Student: How does a nanobody grip a site that mixes acidic side chains, hydrophobic patches and exposed loop backbone? The target is a DUF7661 domain-containing protein from Gammaproteobacteria.

Target: MWLKFDVFGTPMSVLRQNGEWLLFRDSGTGLRARVYEVVIPAELSDKDLASYLADIFHENATAHHANVTRSNKS

Starting nanobody: EVQLVESGGGLVQPGGSLRLSCAASGFLSSFPFTAWYRQAPGKGRELVAGILHGGSTLYADSVKGRFTISRDNAKNTLYLQMNSLRPEDTAVYYCAAHSGRRGYSGTLAHWGQGTLVTVSS

Structure prediction before any mutation:
């Protein structure tokens, strides 16, 4: 299933597929673009993903968008 | 290029303790995820414990409460304190540093050579 995140203001989604975590950037049109350059270790649980994304993208933090949060919306 | 060298393995009785060390030639703090894995004979490699760049730790359920991962940035070394060891902990233990991004020399993770831990009476 798709797991949705707000990564310092950027909407992103993570999919578990074939034992891997696949990362996507969401658009306002419903399309998702695969973010190939970021690798999420397969051993992380879904509970670890927000912390991992915060580390990877830490340079994107701003005063208005200071955190990575997880959404239950699909 | 980061090189990782594990040490501290050996033969220990059940209930005993060992401390594994992983010395790195590069800055471990530059990696988003550094971890210890283990591989028992005839089995796949499994995550034992990891530490995220921000300091958060994670553990396999089988080792929670017995093992502690830590990192000394000044010594550029990753540690695994293993207490209350059991025969099923017998494995080759590997240190790994995950790059998080594909652009680093094409390498996804850097692995050490492994250190053997044997737990038997």
């Amino acid at each position: 299933m798709w797991l949705k995140f707000d990564v310092f203001g950027t909407p992103m989604s993570v999919l578990r597929q074939n034992g891997e975590w696949l990362l996507f950037r969401d658009s306002g049109t419903g399309l998702r673009a695969r973010v190939y350059e970021v690798v999420i270790p397969a051993e992380l649980s879904d509970k670890d993903l927000a912390s991992y994304l915060a580390d990877i993208f830490h340079e994107n933090a701003t005063a208005h968008h200071a955190n990575v949060t997880r959404s239950n919306k699909s | 290029e980061v090189q990782l060298v594990e040490s501290g393995g050996g033969l220990v009785q059940p209930g005993g303790s060992l401390r594994l060390s992983c010395a790195a030639s590069g800055f471990l703090s530059s990696f988003p995820f550094t971890a210890w894995y283990r591989q028992a004979p005839g089995k796949g490699r499994e995550l034992v414990a990891g530490i995220l760049h921000g300091g958060s730790t994670l553990y396999a359920d089988s080792v929670k409460g017995r093992f502690t991962i830590s990192r000394d940035n000044a010594k550029n070394t990753l540690y695994l304190q293993m207490n209350s060891l059991r025969p099923e902990d017998t494995a080759v233990y590997y240190c790994a540093a995950h790059s998080g991004r594909r652009g680093y020399s094409g390498t996804l993770a850097h692995w050490g050579q492994g250190t053997l831990v044997t737990v038997s009476s």

Tutor: It has to cover the greasy surfaces while giving partners to polar groups that lose their water. All structures here, and all verdicts on binding, are computed rather than measured. Numbering runs sequentially along each chain, with no antibody scheme, and every change is in the binder.

Student: In CDR3, R101 hydrogen-bonds to the backbone of target I56. Does the R101→G mutant bind less well than the start?

Tutor: Yes, it is predicted to bind less well. No reliable pose emerges, but glycine has no side chain to supply that bond, which may explain the loss.

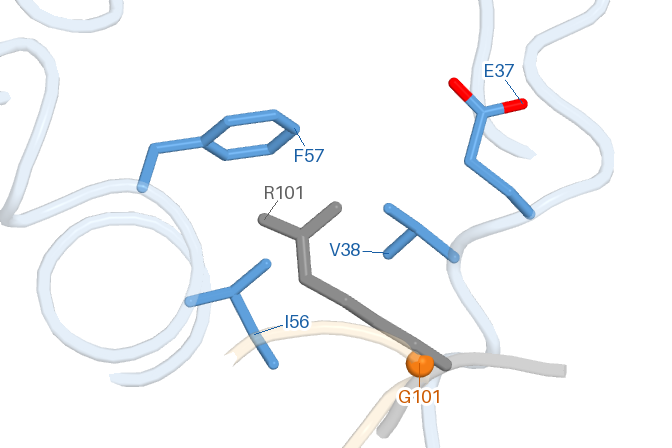
R101→G near target E37, V38, I56 and F57, with the old side chain gray, the new residue orange and the target blue. The close-ups each come from a single predicted structure, whose polar contacts are dashed; some don't hold up in repeat predictions, and the text doesn't count them.

Student: Binder R102 bonds to the backbone of target Y36 and E37, lies against E37 and V39, and sits near the target's positive R34. Does R102→Y improve binding?

Tutor: No, predicted binding is worse. The pose is uncertain; a rigid ring may be unable to reproduce arginine's bond to Y36.

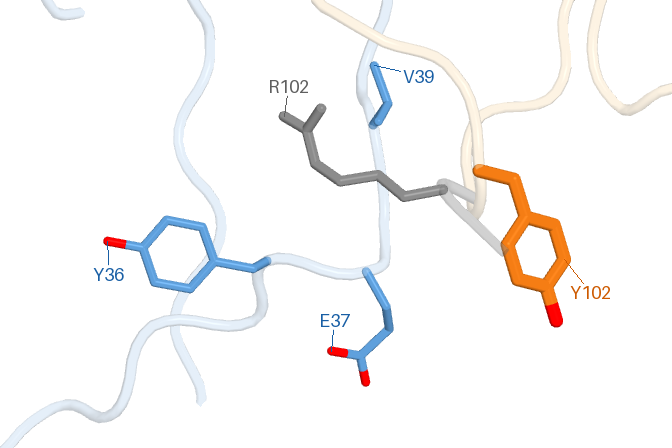
R102→Y laid onto the earlier pose, beside target Y36, E37 and V39.

Student: In CDR2, H53 touches target D55 and makes a backbone hydrogen bond to it. Is H53→R a gain in affinity?

Tutor: Yes, predicted affinity improves, making this the best design so far. Arginine forms a salt bridge with D55, the likely source of the gain.

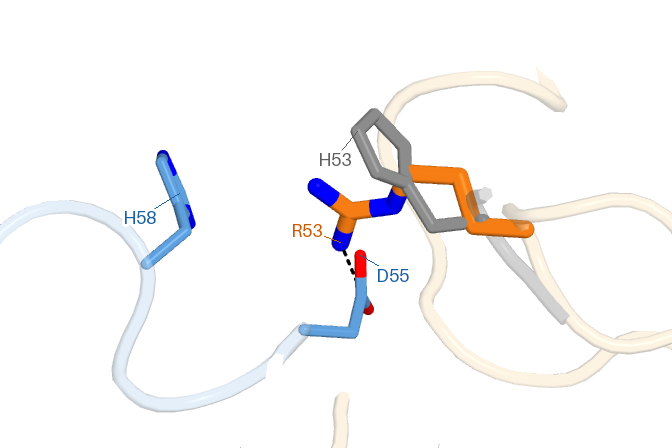
H53→R beside target D55 and H58.

Student: Binder R53 now holds that bridge, and G100 pairs backbone to backbone with target V39. Does R53→H/G100→Y bind less well?

Tutor: Yes, far less well in the prediction, with no dependable pose. The reversal gives up the bridge, and tyrosine may crowd the backbone pairing, but their shares cannot be separated.

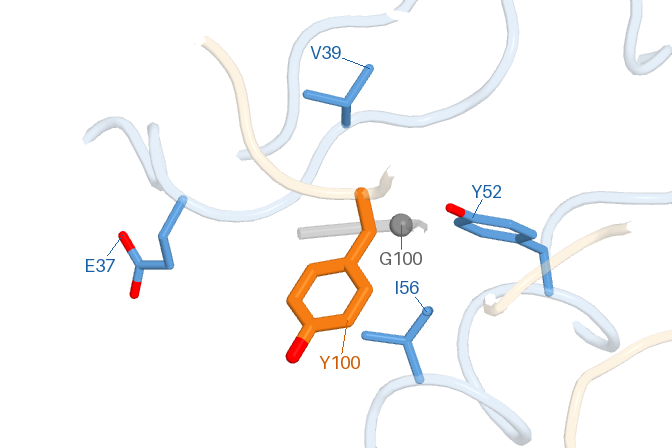
G100→Y among target E37, V39, Y52 and I56.

Student: Does R101→I, replacing the arginine bonded to target I56's backbone, make binding better?

Tutor: No, computed binding is worse. Isoleucine rests against target V38 instead, and that hydrophobic contact apparently cannot replace the hydrogen bond.

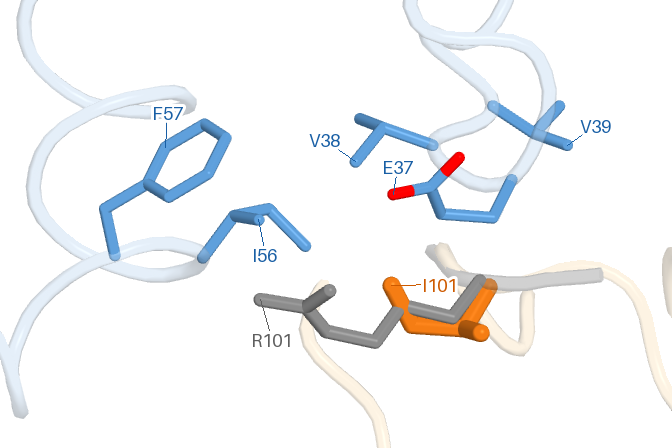
R101→I near target E37, V38, V39, I56 and F57.

Student: Binder R102 still lies along target Y36, E37 and V39. Does R102→N raise affinity?

Tutor: No, it lowers predicted affinity and leaves the placement unclear. Asparagine can form hydrogen bonds, but may be too short here.

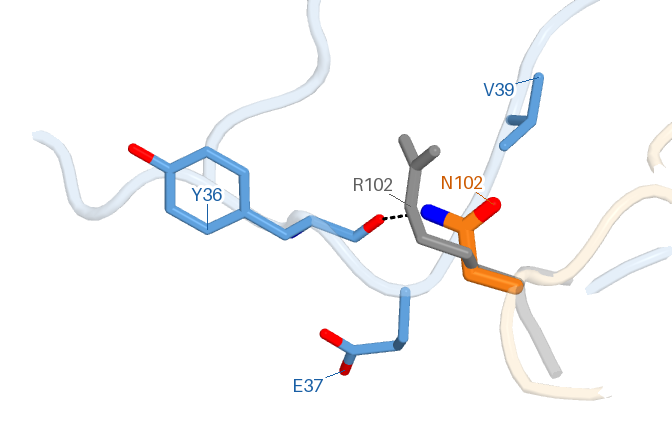
R102→N beside target Y36, E37 and V39.

Student: In CDR1, F33 rests on target P41 and L44. Does F33→Y bind less well than the best design so far?

Tutor: No, it is predicted to bind better, and is carried forward. The ring keeps both contacts and now also touches and hydrogen-bonds to target E43. Tyrosine seems suited to a hydrophobic patch with an acidic rim.

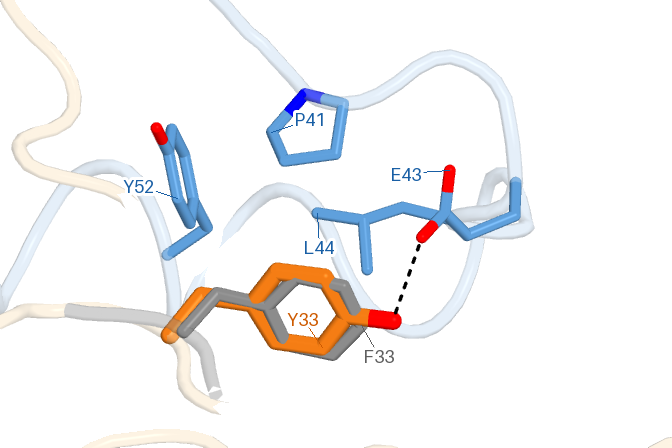
F33→Y among target P41, E43, L44 and Y52.

Student: In CDR2, L52 touches target L44. Does L52→I help?

Tutor: No, predicted binding stays about the same, so leucine remains. Isoleucine meets target Y52 instead, and binder S56 gains a hydrogen bond to target S51, apparently an even trade.

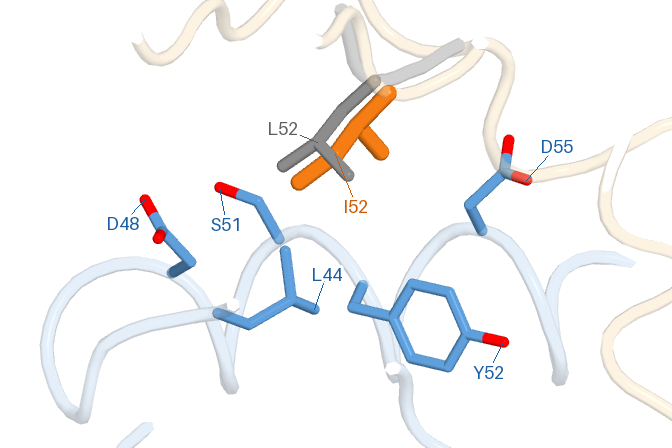
L52→I near target L44, D48, S51, Y52 and D55.

Student: Binder R53 now touches target D55 and hydrogen-bonds to H58, while S105 in CDR3 has no lasting target contact. Is R53→H/S105→D a gain in affinity?

Tutor: Yes, modelled affinity improves, and both changes stay. Histidine still touches D55, the new aspartate finds no steady partner, and binder Y37 and L108 lose packing against target E43 and V39, respectively. These contacts do not explain the gain, and neither change can claim it alone.

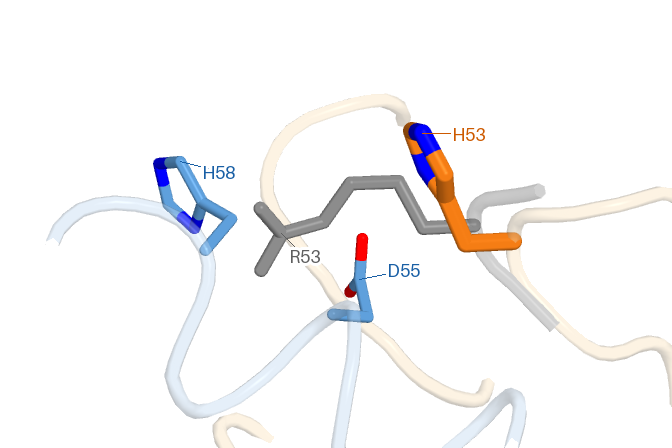
R53→H beside target D55 and H58.

Student: Binder R102 contacts target Y36, E37 and V39, while L108 in CDR3 only grazes V39. Does R102→K/L108→P bind less well?

Tutor: No, about as well by prediction, and the pair is not kept. Lysine retains the E37 backbone pairing and V39 contact, but loses the Y36 bond and the proximity to target R34. Proline settles on V39, binder Y33 reaches target Y52, and binder R101 reaches target V38. Gains and losses may cancel.

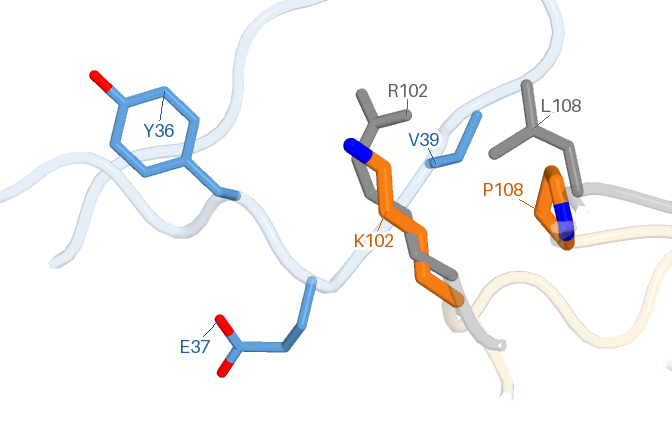
R102→K/L108→P beside target Y36, E37 and V39.

Student: Binder Y33 covers target P41 and L44 and bonds to E43. Does Y33→F improve binding?

Tutor: No, predicted binding drops. Only the P41 and L44 contacts survive, suggesting that the hydroxyl's bond to E43 matters.

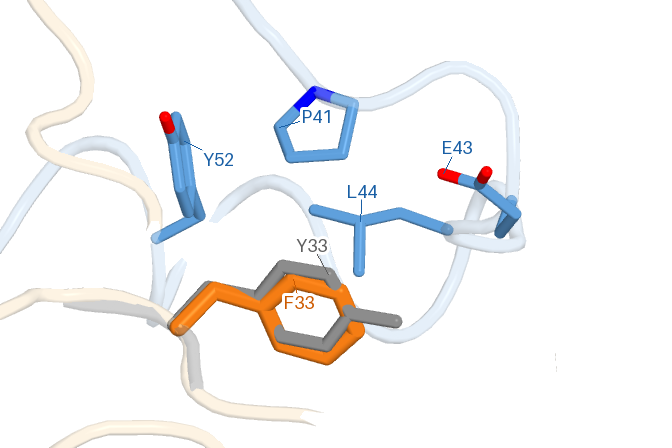
Y33→F among target P41, E43, L44 and Y52.

Student: Binder L52 currently lies against target L44 and D48. Does L52→H gain affinity?

Tutor: No, computed affinity falls sharply, and no trustworthy pose emerges. Since isoleucine is tolerated, this spot probably prefers an aliphatic side chain to a polar ring.

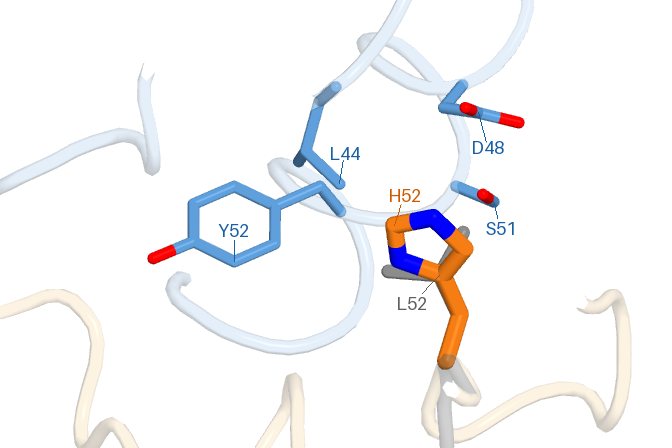
L52→H laid onto the earlier pose, near target L44, D48, S51 and Y52.

Student: In CDR2, S56 brushes target D48, while binder R101 bonds to target I56's backbone. Does S56→T/R101→S bind less well?

Tutor: Yes, weaker binding is predicted. Threonine still just brushes D48, and serine only skims target E37 and V39, although binder Y37 and L108 regain their packing. Losing the I56 bond is a plausible cause, consistent with the other R101 mutants, though this pair does not isolate it.

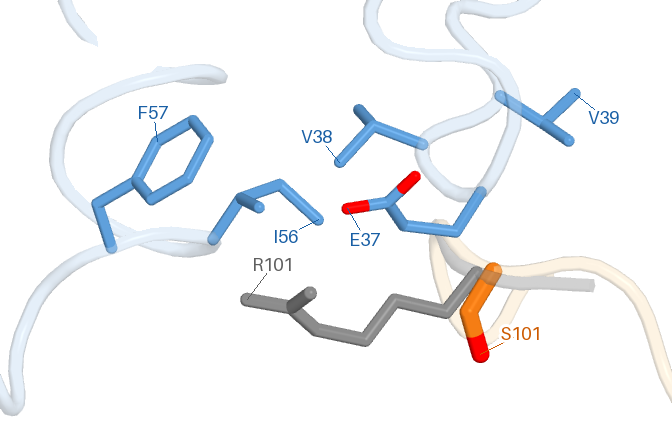
R101→S near target E37, V38, V39, I56 and F57.

Student: Binder Y33 contacts target P41, E43 and L44, and binder H53 touches target D55. Does Y33→I/H53→R make binding better?

Tutor: No, it is predicted to bind far worse, without a reliable pose. Arginine at 53 is favorable in an earlier background, so suspicion falls on losing tyrosine's ring and hydroxyl.

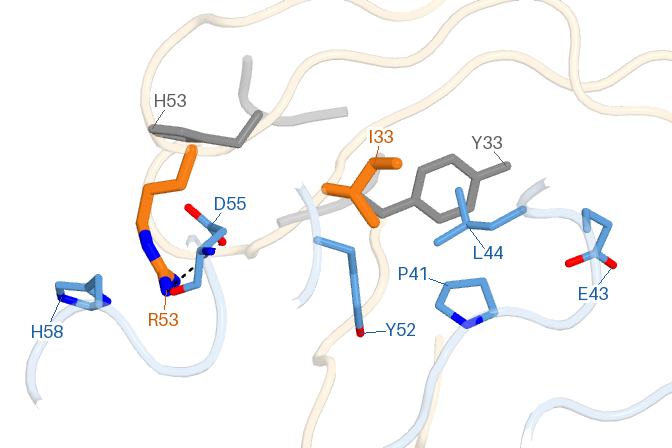
Y33→I/H53→R with target P41, E43, L44, Y52, D55 and H58.

Student: In CDR2, L58 touches target E43, while binder R102 runs along target Y36, E37 and V39. Is L58→I/R102→E a gain in affinity?

Tutor: No, expected affinity is reduced. Isoleucine adds target L44, and binder R101 gains packing on target I56 and F57 and a salt bridge with E59. Glutamate keeps the E37 contacts but loses Y36 and V39. Those losses, and an acid placed against E37, may outweigh the additions.

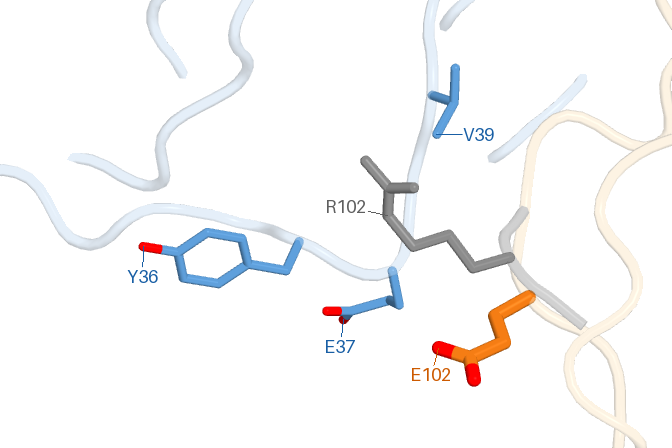
R102→E beside target Y36, E37 and V39.

Student: Binder L108 makes only glancing contact with target V39. Does L108→A bind less well?

Tutor: No, it is predicted to bind better and becomes the best design so far. Alanine sits against V39, and binder R102 is no longer close to target R34. The smaller side chain may let CDR3 settle with less charge repulsion.

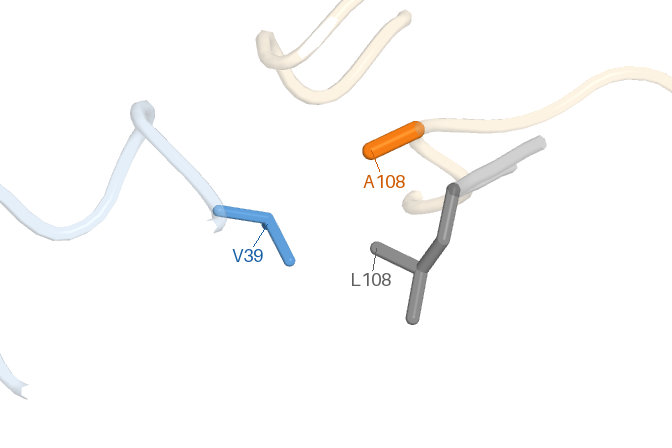
L108→A beside target V39.

Student: Binder G100 pairs with the backbone of target V39. Does G100→N improve binding?

Tutor: No, computed binding is far worse, and the pose is unresolved. As with the tyrosine mutant, a side chain may obstruct the close approach, or the loop may need glycine's unusual backbone freedom.

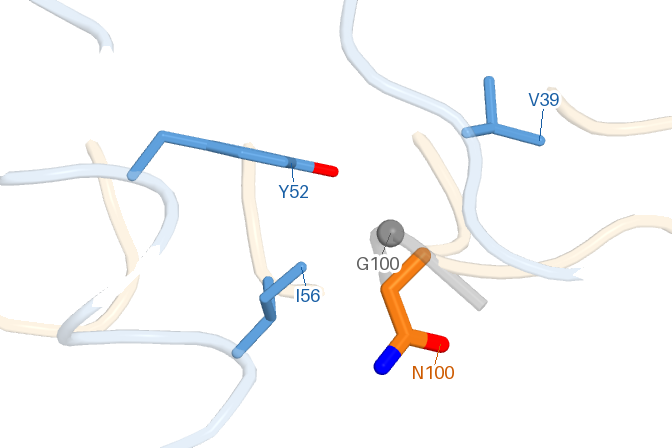
G100→N near target V39, Y52 and I56.

Student: Binder Y33 now touches target Y52 as well as P41, E43 and L44. In this setting, does Y33→F raise affinity?

Tutor: No, predicted affinity again falls. Phenylalanine keeps just P41 and L44, binder L58 loses target E43, and binder R102 is back near target R34. The hydroxyl probably helps anchor this arrangement.

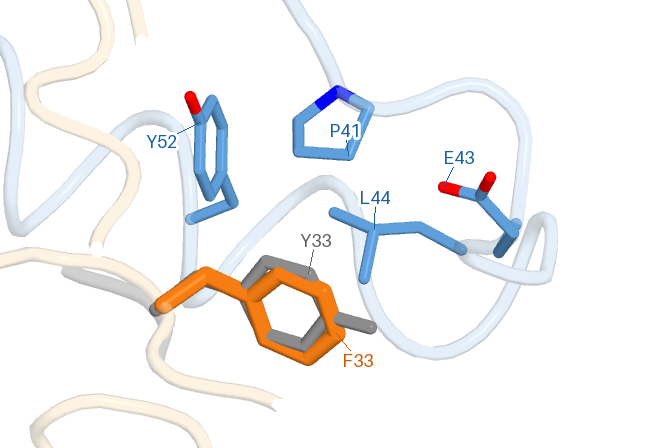
Y33→F with target P41, E43, L44 and Y52.

Student: Which design is best overall?

Tutor: The one carrying F33→Y/S105→D/L108→A. It is predicted to bind far better than the start, with moderate confidence in its modelled interface.

Final nanobody: EVQLVESGGGLVQPGGSLRLSCAASGFLSSFPYTAWYRQAPGKGRELVAGILHGGSTLYADSVKGRFTISRDNAKNTLYLQMNSLRPEDTAVYYCAAHSGRRGYDGTAAHWGQGTLVTVSS

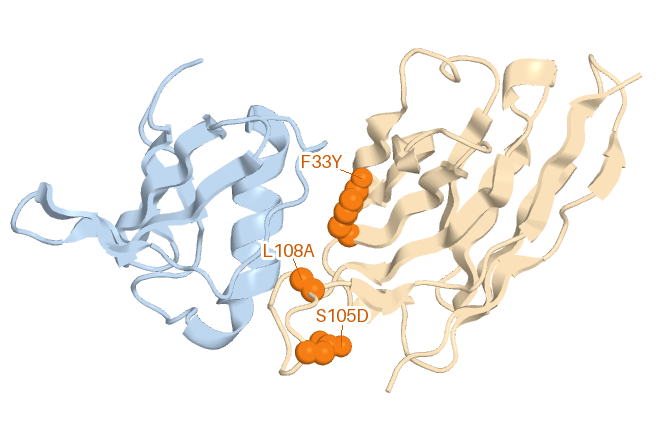
The final complex, with the target pale blue, the binder pale orange and side chains that differ from the start as orange spheres.

Student: What does this target want from a binder?

Tutor: The predictions favor a CDR3 that bonds to the target's backbone: G100 against target V39, R101 reaching target I56, and a long, positive side chain at 102 along target Y36 and E37. They favor a small alanine at 108, while the role of binder D105 remains unexplained.

Around target P41, E43 and L44, they favor tyrosine at binder position 33, which supplies both a ring and a hydrogen bond, supported by binder Y37, L47, L58 and H98. Binder 52 suits leucine or isoleucine, binder P32 covers target Y52 and I56, and histidine or arginine at 53 can meet target D55, depending on context.

They argue against adding a side chain at 100, replacing R101, putting tyrosine, asparagine or probably an acid at 102, placing a polar ring at 52, or removing the hydroxyl at 33.